Biochemist: The target is a peptidase S24-like protein from Pseudonocardiaceae.

Its sequence is: MKSLGRWPWRRLLVRGPSMVPTLRDRDVVLLRLRGSVRQGDVALVRWAQRPGQLSVKRALRRDGDGWHVEGDNAFGSTDSRELGPAEVLGVIRWRLWPKPGRLR

The starting minibinder is: MSEREKALIALDILFNSPSPFEELGIGPGQDEEPVPDSKLNNPFQVIARELLEKAKTLSPEEFEKELDSYYKEHPGYKPIFEDLFKEAENQ

Folding the sequences together gives this model.
Amino acid sequence: MKSLGRWPWRRLLVRGPSMVPTLRDRDVVLLRLRGSVRQGDVALVRWAQRPGQLSVKRALRRDGDGWHVEGDNAFGSTDSRELGPAEVLGVIRWRLWPKPGRLR
Amino acid sequence: MSEREKALIALDILFNSPSPFEELGIGPGQDEEPVPDSKLNNPFQVIARELLEKAKTLSPEEFEKELDSYYKEHPGYKPIFEDLFKEAENQ
Repeated sequence: MKSLGRWPWRRLLVRGPSMVPTLRDRDVVLLRLRGSVRQGDVALVRWAQRPGQLSVKRALRRDGDGWHVEGDNAFGSTDSRELGPAEVLGVIRWRLWPKPGRLR
Repeated sequence: MSEREKALIALDILFNSPSPFEELGIGPGQDEEPVPDSKLNNPFQVIARELLEKAKTLSPEEFEKELDSYYKEHPGYKPIFEDLFKEAENQ
């Protein structure tokens, strides 16, 4: 049972429009902490210049020790285009609510 | 490991784990606020809590029947729970 301390799955409430149409405000998703991120994954990320903030973005390509990430929203998102590469903290592959399913 | 045992591990931990914000020791992001336990009363949470309570009270065989019923009613959750339960088996 000591393996319980390394359990990687968490629930996360999505806020804001930056991942529309893939994820919408108030979608509940399943986060896998510390998972290997791949190109095209939706990820939980952090920028060094905003250390008190977490964001959900799509990881598009490696960029140095981090990833260039962008929001899916065509009307814009504050992401690597402005802030540079982000640290990936985990990957998100499942929406739990309102429409359960795998993210594309 | 039985499906009952996997559910006990995976669902209990999922409900009792701190938010990613608390675990990482940081405040809420501009667009991704922490989700307090009381604000996780969405229908997924209701379904998963009911299943967890059944895992605590049913035999392994009874639980598998209940789980099959849940999958018939909520087919979108089957691959999600399978992924979660696989992690419990890998612990």

All structures and outcomes here are computed predictions, untested by experiment.

Is the binder mutation I80Y bad news for binding?

Structural biologist: Yes, predicted binding is weaker. Ile80, in the binder's fifth helix, rests against the target's Trp94 and Leu96. Tyrosine keeps Trp94 but trades Leu96 for Pro100 and Gly101, and the binder settles differently. The larger ring probably fits this hydrophobic patch less well, so Ile80 stays.

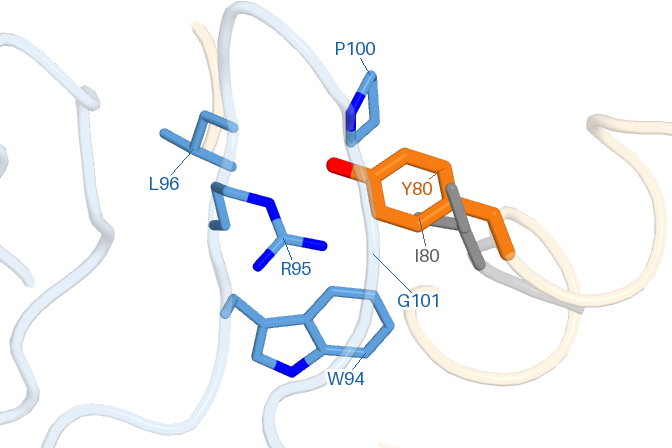
I80Y near target Trp94, Leu96, Pro100 and Gly101, with the old side chain gray, the new one orange and target residues blue. Here and below, any dashes link polar atoms that lie close in one sampled model; the text counts only contacts that most of the models share.

Biochemist: Assess whether E32R damages binding.

Structural biologist: It doesn't; modelled binding is stable. The binder's loop residue Glu32 only grazes target Arg15 and Leu54, and arginine grazes just Arg15. Neither side chain is much engaged, which may be why reversing the charge matters little. The mutation is not kept.

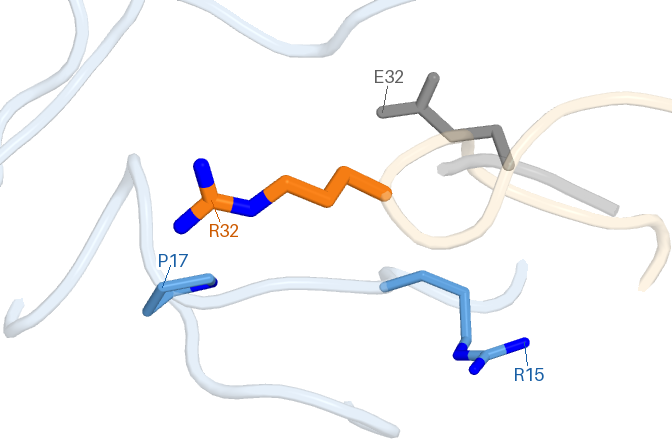
E32R with target Arg15 and Pro17.

Biochemist: Does the Y77R candidate enhance binding?

Structural biologist: No, it sharply reduces predicted binding. Tyr77, in the binder's fifth helix, hydrogen-bonds to the backbone of target Leu96 and lies against Leu96 and Pro100. With arginine, the binder cannot be placed reliably, so blaming the loss of those contacts is only an inference. Tyrosine stays.

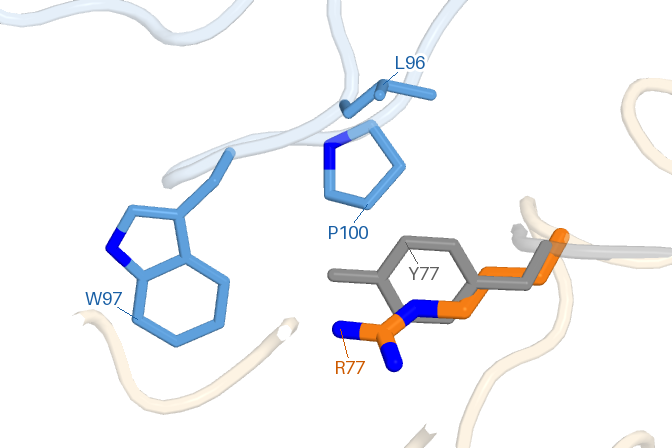
Y77R with target Leu96, Trp97 and Pro100.

Biochemist: Does E87V give better affinity than the working design, still the starting sequence?

Structural biologist: No, predicted affinity is about equal. Glu87, in the binder's fifth helix, contacts target Trp7, Pro8 and Trp9 and forms a salt bridge with Arg32. Valine retains only Pro8 and Trp9, so nonpolar contact may make up for the bridge. It is not adopted.

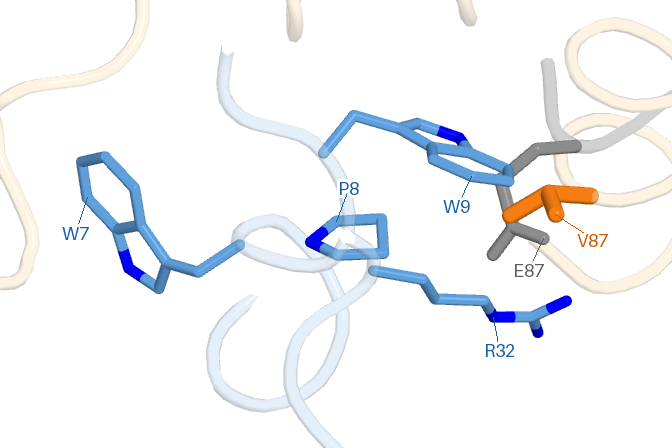
E87V with target Trp7, Pro8, Trp9 and Arg32.

Biochemist: Is D31L bad news?

Structural biologist: Neither good nor bad, by prediction. The binder's loop residue Asp31 has no consistent partner here. Leucine skims several target residues, including Leu12, Leu44 and Leu54, apparently without burying itself enough to help. Aspartate remains.

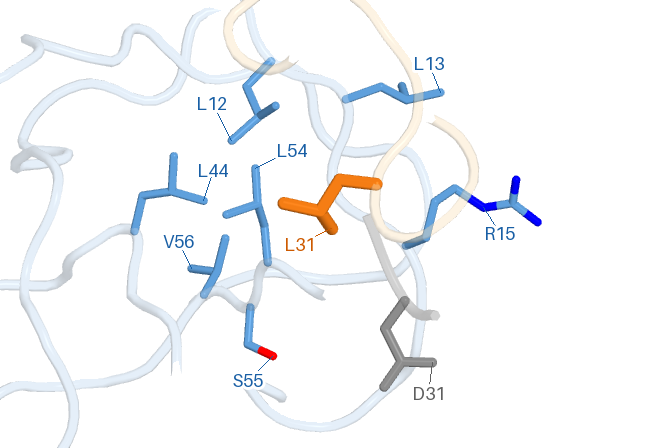
D31L with target Leu12, Leu13, Arg15, Leu44 and Leu54.

Biochemist: Tell me whether V35A damages binding.

Structural biologist: It doesn't; computed binding holds steady. Val35, in the same binder loop, leans on target Leu13. Alanine preserves that contact and adds a backbone hydrogen bond to it, perhaps offsetting its smaller size. The working design is unchanged.

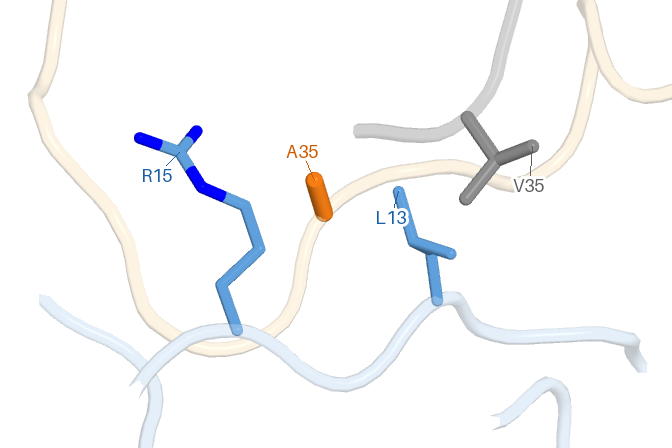
V35A with target Leu13 and Arg15.

Biochemist: Does Q45E enhance binding?

Structural biologist: Yes, it greatly enhances predicted binding. Gln45, in the binder's third helix, hydrogen-bonds to Arg11 on a target strand. Glutamate has similar reach but a negative charge, so it lies against that arginine and forms a salt bridge, the likely source of the gain. Binder Asp31 also picks up a salt bridge to target Lys57. This candidate becomes the working design.

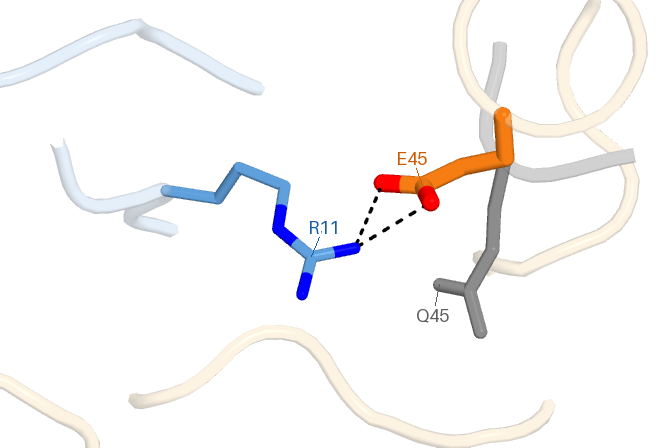
Q45E with target Arg11.

Biochemist: Does Q91F give better affinity than this new working design?

Structural biologist: No, expected affinity is much the same. The binder's terminal Gln91 touches target Ser3 and Trp7. Phenylalanine meets Lys2, Arg6 and Trp7 and hydrogen-bonds through its backbone to Lys2. Contacts between these potentially mobile chain ends may be worth little, and the mutation is left out.

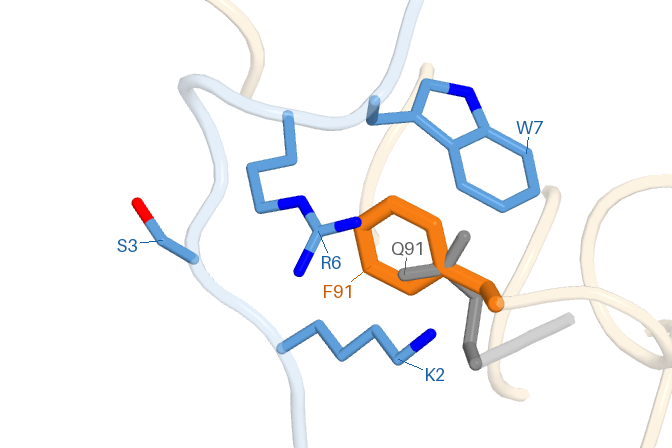
Q91F with target Lys2, Ser3, Arg6 and Trp7.

Biochemist: Is F44E bad news for the binder?

Structural biologist: Yes, modelled binding weakens. Phe44, in the binder's third helix, sits against target Leu96, whereas glutamate only brushes nearby Trp97. A carboxylate is probably a poor replacement for an aromatic ring on this nonpolar surface. Phenylalanine stays.

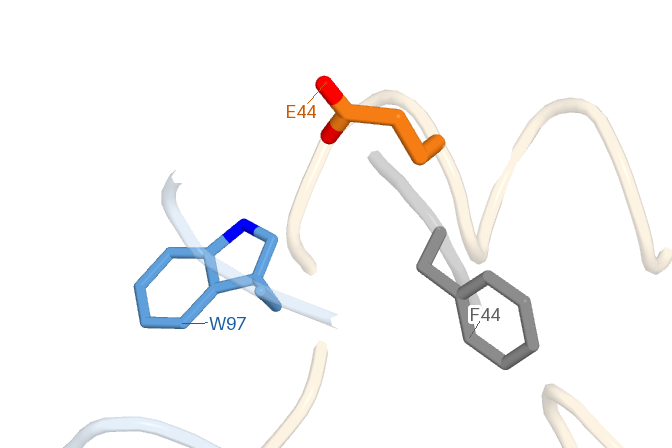
F44E with target Trp97.

Biochemist: Assess whether E45V harms binding.

Structural biologist: It does; predicted binding suffers badly. The binder's Glu45 forms a salt bridge with target Arg11, which the short, uncharged valine scarcely reaches. Since glutamine also does much worse than glutamate, this helix position appears to need charge as well as reach. Glu45 is retained.

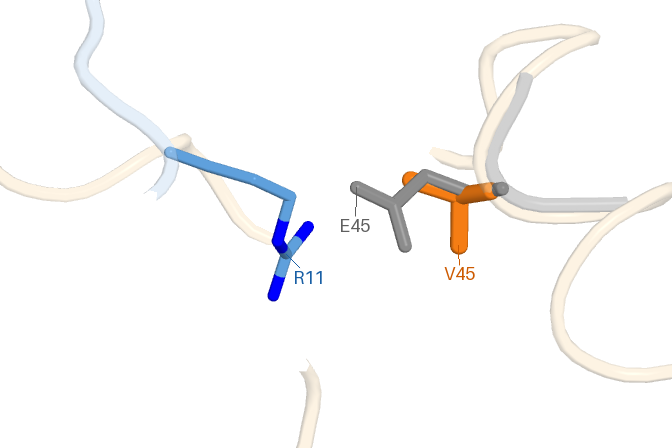
E45V with target Arg11.

Biochemist: Does the N42E candidate strengthen binding?

Structural biologist: No, computed binding is essentially unaltered. Asn42, just before the binder's third helix, contacts target Trp97. Glutamate keeps that contact, adds Val28 and forms a salt bridge with Arg11 as the binder repositions. Perhaps that arginine gains little from another acid when binder Glu45 is already present. Asparagine stays.

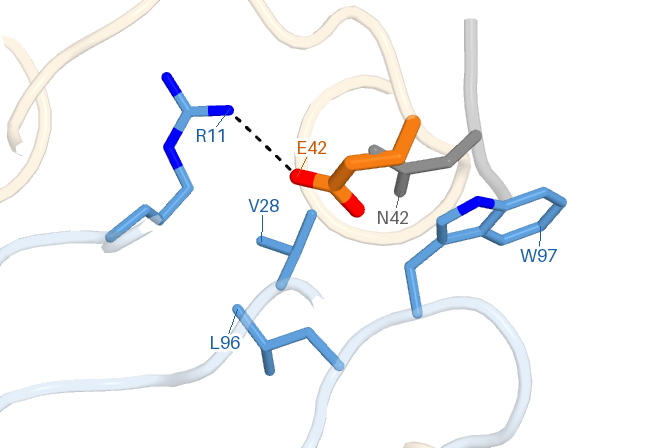
N42E with target Arg11, Val28, Leu96 and Trp97.

Biochemist: Does I13N give better affinity than the working design?

Structural biologist: Yes, predicted affinity is better. Ile13, in the binder's first helix, touches target Leu4 and Trp7, while asparagine keeps only Trp7. Other contacts come and go, with binder Ile9 now meeting target Trp7, but they don't clearly explain the improvement. I13N is carried forward with Q45E.

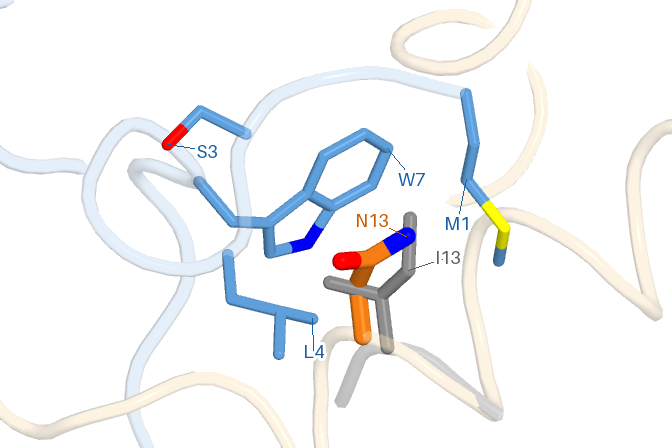
I13N with target Met1, Ser3, Leu4 and Trp7.

Biochemist: Is E32V bad news for binding?

Structural biologist: No, the prediction is good news. The binder's Glu32 at this point contacts target Gly16. Valine instead nestles among Leu12, Leu54 and Val56, and the binder adjusts its seating. A compact nonpolar side chain plausibly anchors the loop on this hydrophobic patch, which arginine does not do in the starting background. E32V joins the working design.

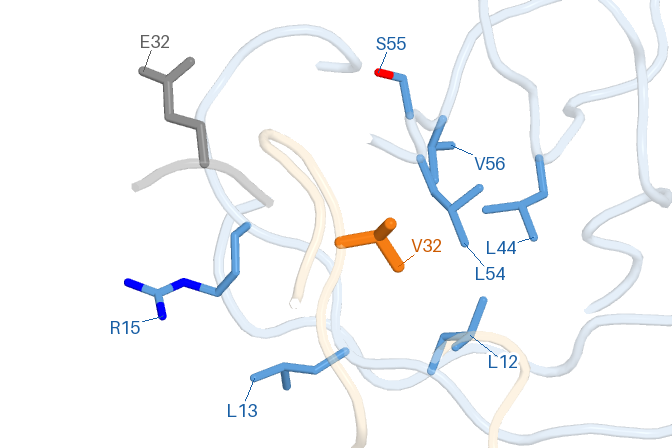
E32V with target Leu12, Leu54, Val56 and their neighbors.

Biochemist: Assess whether I9L damages binding.

Structural biologist: It doesn't; expected binding is stable. Ile9, in the binder's first helix, lies against target Trp7, and leucine does likewise. The ring seems to accept either hydrophobic shape. Isoleucine remains.

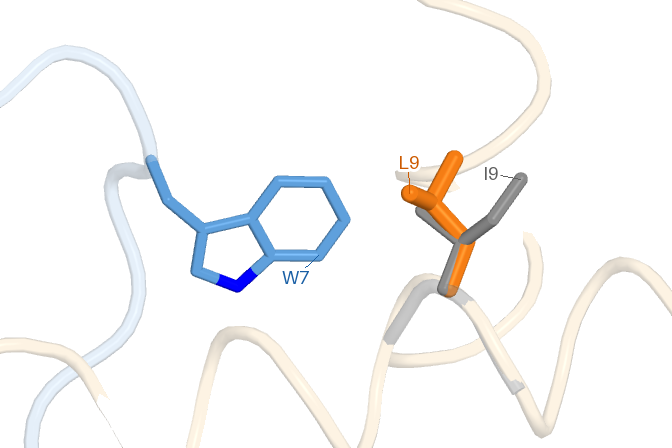
I9L with target Trp7.

Biochemist: Does P36V enhance binding?

Structural biologist: No, modelled binding is about the same. The binder's loop residue Pro36 touches target Leu13, while valine finds no lasting partner. New contacts elsewhere, such as binder Pro20 with target Leu44, may compensate. Proline is kept.

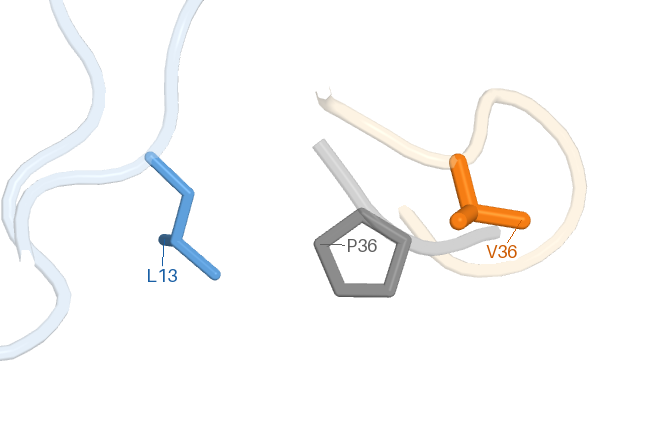
P36V with target Leu13.

Biochemist: Does I26W improve on the working design's affinity?

Structural biologist: No, the two are predicted to be about level. Ile26, in a binder loop, rests on target Gly52 and Leu54, but tryptophan only skims Gly52. New hydrogen bonds from the neighboring binder backbone to target Arg46 and Gly52 may balance the loss. The mutation is set aside.

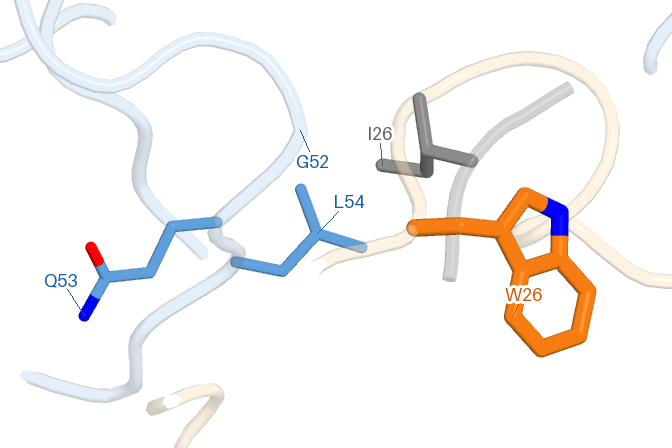
I26W with target Gly52, Gln53 and Leu54.

Biochemist: Is L14R bad news?

Structural biologist: Yes, predicted binding is far weaker. Leu14, in the binder's first helix, fits against target Trp9 and Arg11. Arginine makes no stable contact, and binder Ile9 and Asn13 lose target Trp7. Replacing a hydrophobic side chain with a positive charge near target Arg11 probably unsettles this helix's fit. Leucine stays.

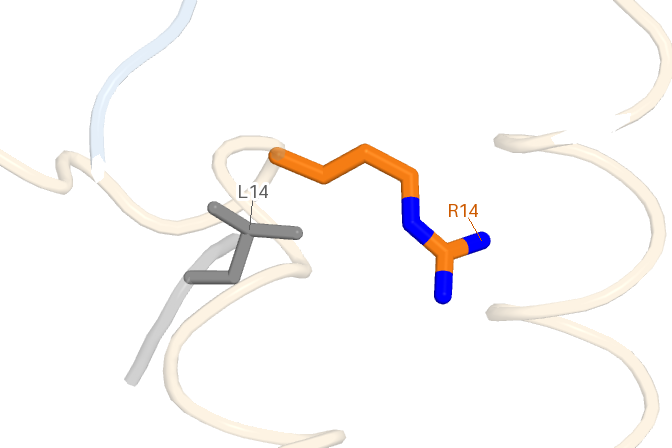
L14R, with no target residue near enough to be drawn.

Biochemist: Tell me whether E33S harms binding.

Structural biologist: It doesn't; computed binding holds. The binder's loop residue Glu33 has a backbone-to-backbone hydrogen bond with target Leu13 and a salt bridge with Arg15. Serine loses the bridge but keeps the hydrogen bond and still touches Arg15, suggesting that the charge is dispensable. It is not carried forward.

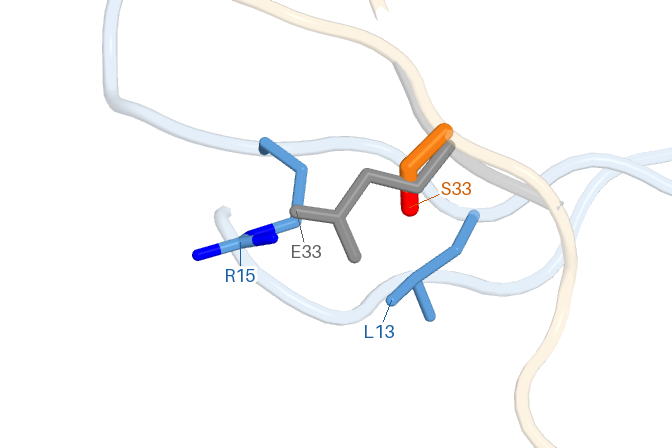
E33S with target Leu13 and Arg15.

Biochemist: Does the E33D candidate enhance binding?

Structural biologist: No, predicted binding is effectively unchanged. Aspartate, though shorter, preserves both the backbone bond to target Leu13 and the salt bridge with Arg15. Every variant at this position shares that backbone bond, which may matter more than the side chain. Glutamate remains.

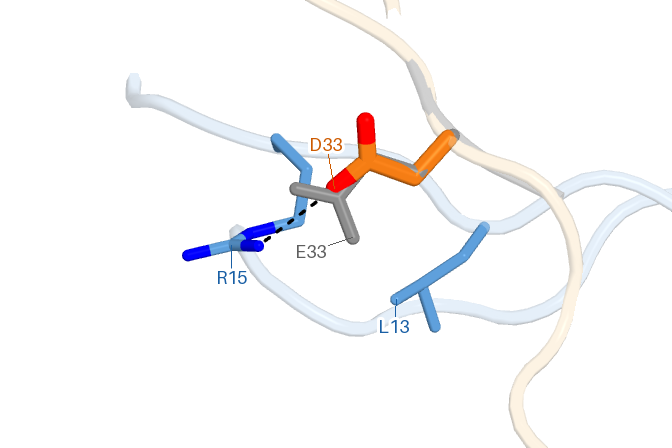
E33D with target Leu13 and Arg15.

Biochemist: Which design is best overall?

Structural biologist: The one combining I13N, E32V and Q45E. It is predicted to bind far better than the starting design, and its interface is modelled with confidence.

Its sequence is: MSEREKALIALDNLFNSPSPFEELGIGPGQDVEPVPDSKLNNPFEVIARELLEKAKTLSPEEFEKELDSYYKEHPGYKPIFEDLFKEAENQ

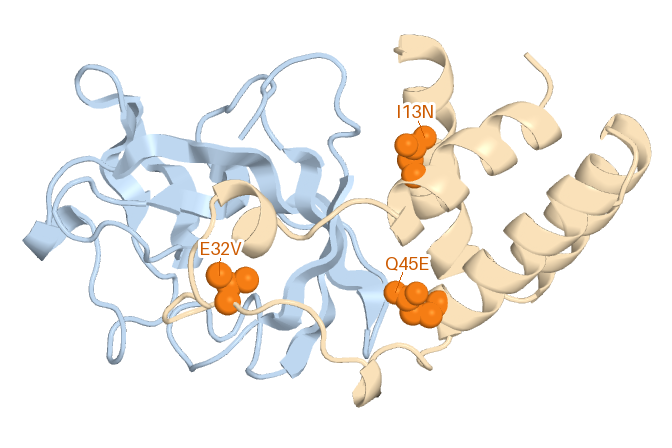
The whole final complex, with the target pale blue, the binder pale orange and the side chains changed by I13N, E32V and Q45E as orange spheres.

Biochemist: What does this target want from a binder?

Structural biologist: The predictions favor, above all, glutamate at binder position 45 to pair with target Arg11. They also favor well-fitted nonpolar and aromatic side chains: binder Leu14 against target Trp9 and Arg11, binder Val32 on the target's Leu12, Leu54 and Val56, and binder Phe44, Tyr77 and Ile80 across the target's Trp94, Leu96 and Pro100. That tyrosine also supplies a hydrogen bond to the target backbone. Asparagine is preferred to isoleucine at binder position 13, for unclear reasons.

Binder residues 31 and 33 hydrogen-bond to the target through their backbones in the final model. The substitutions tried there are tolerated, as are those at 9, 26, 35, 36, 42, 87 and 91, so an extra contact or salt bridge need not improve predicted binding.

The predictions argue against arginine at binder positions 14 and 77, glutamate at 44, a bulky tyrosine at 80, and giving up the negative charge at 45.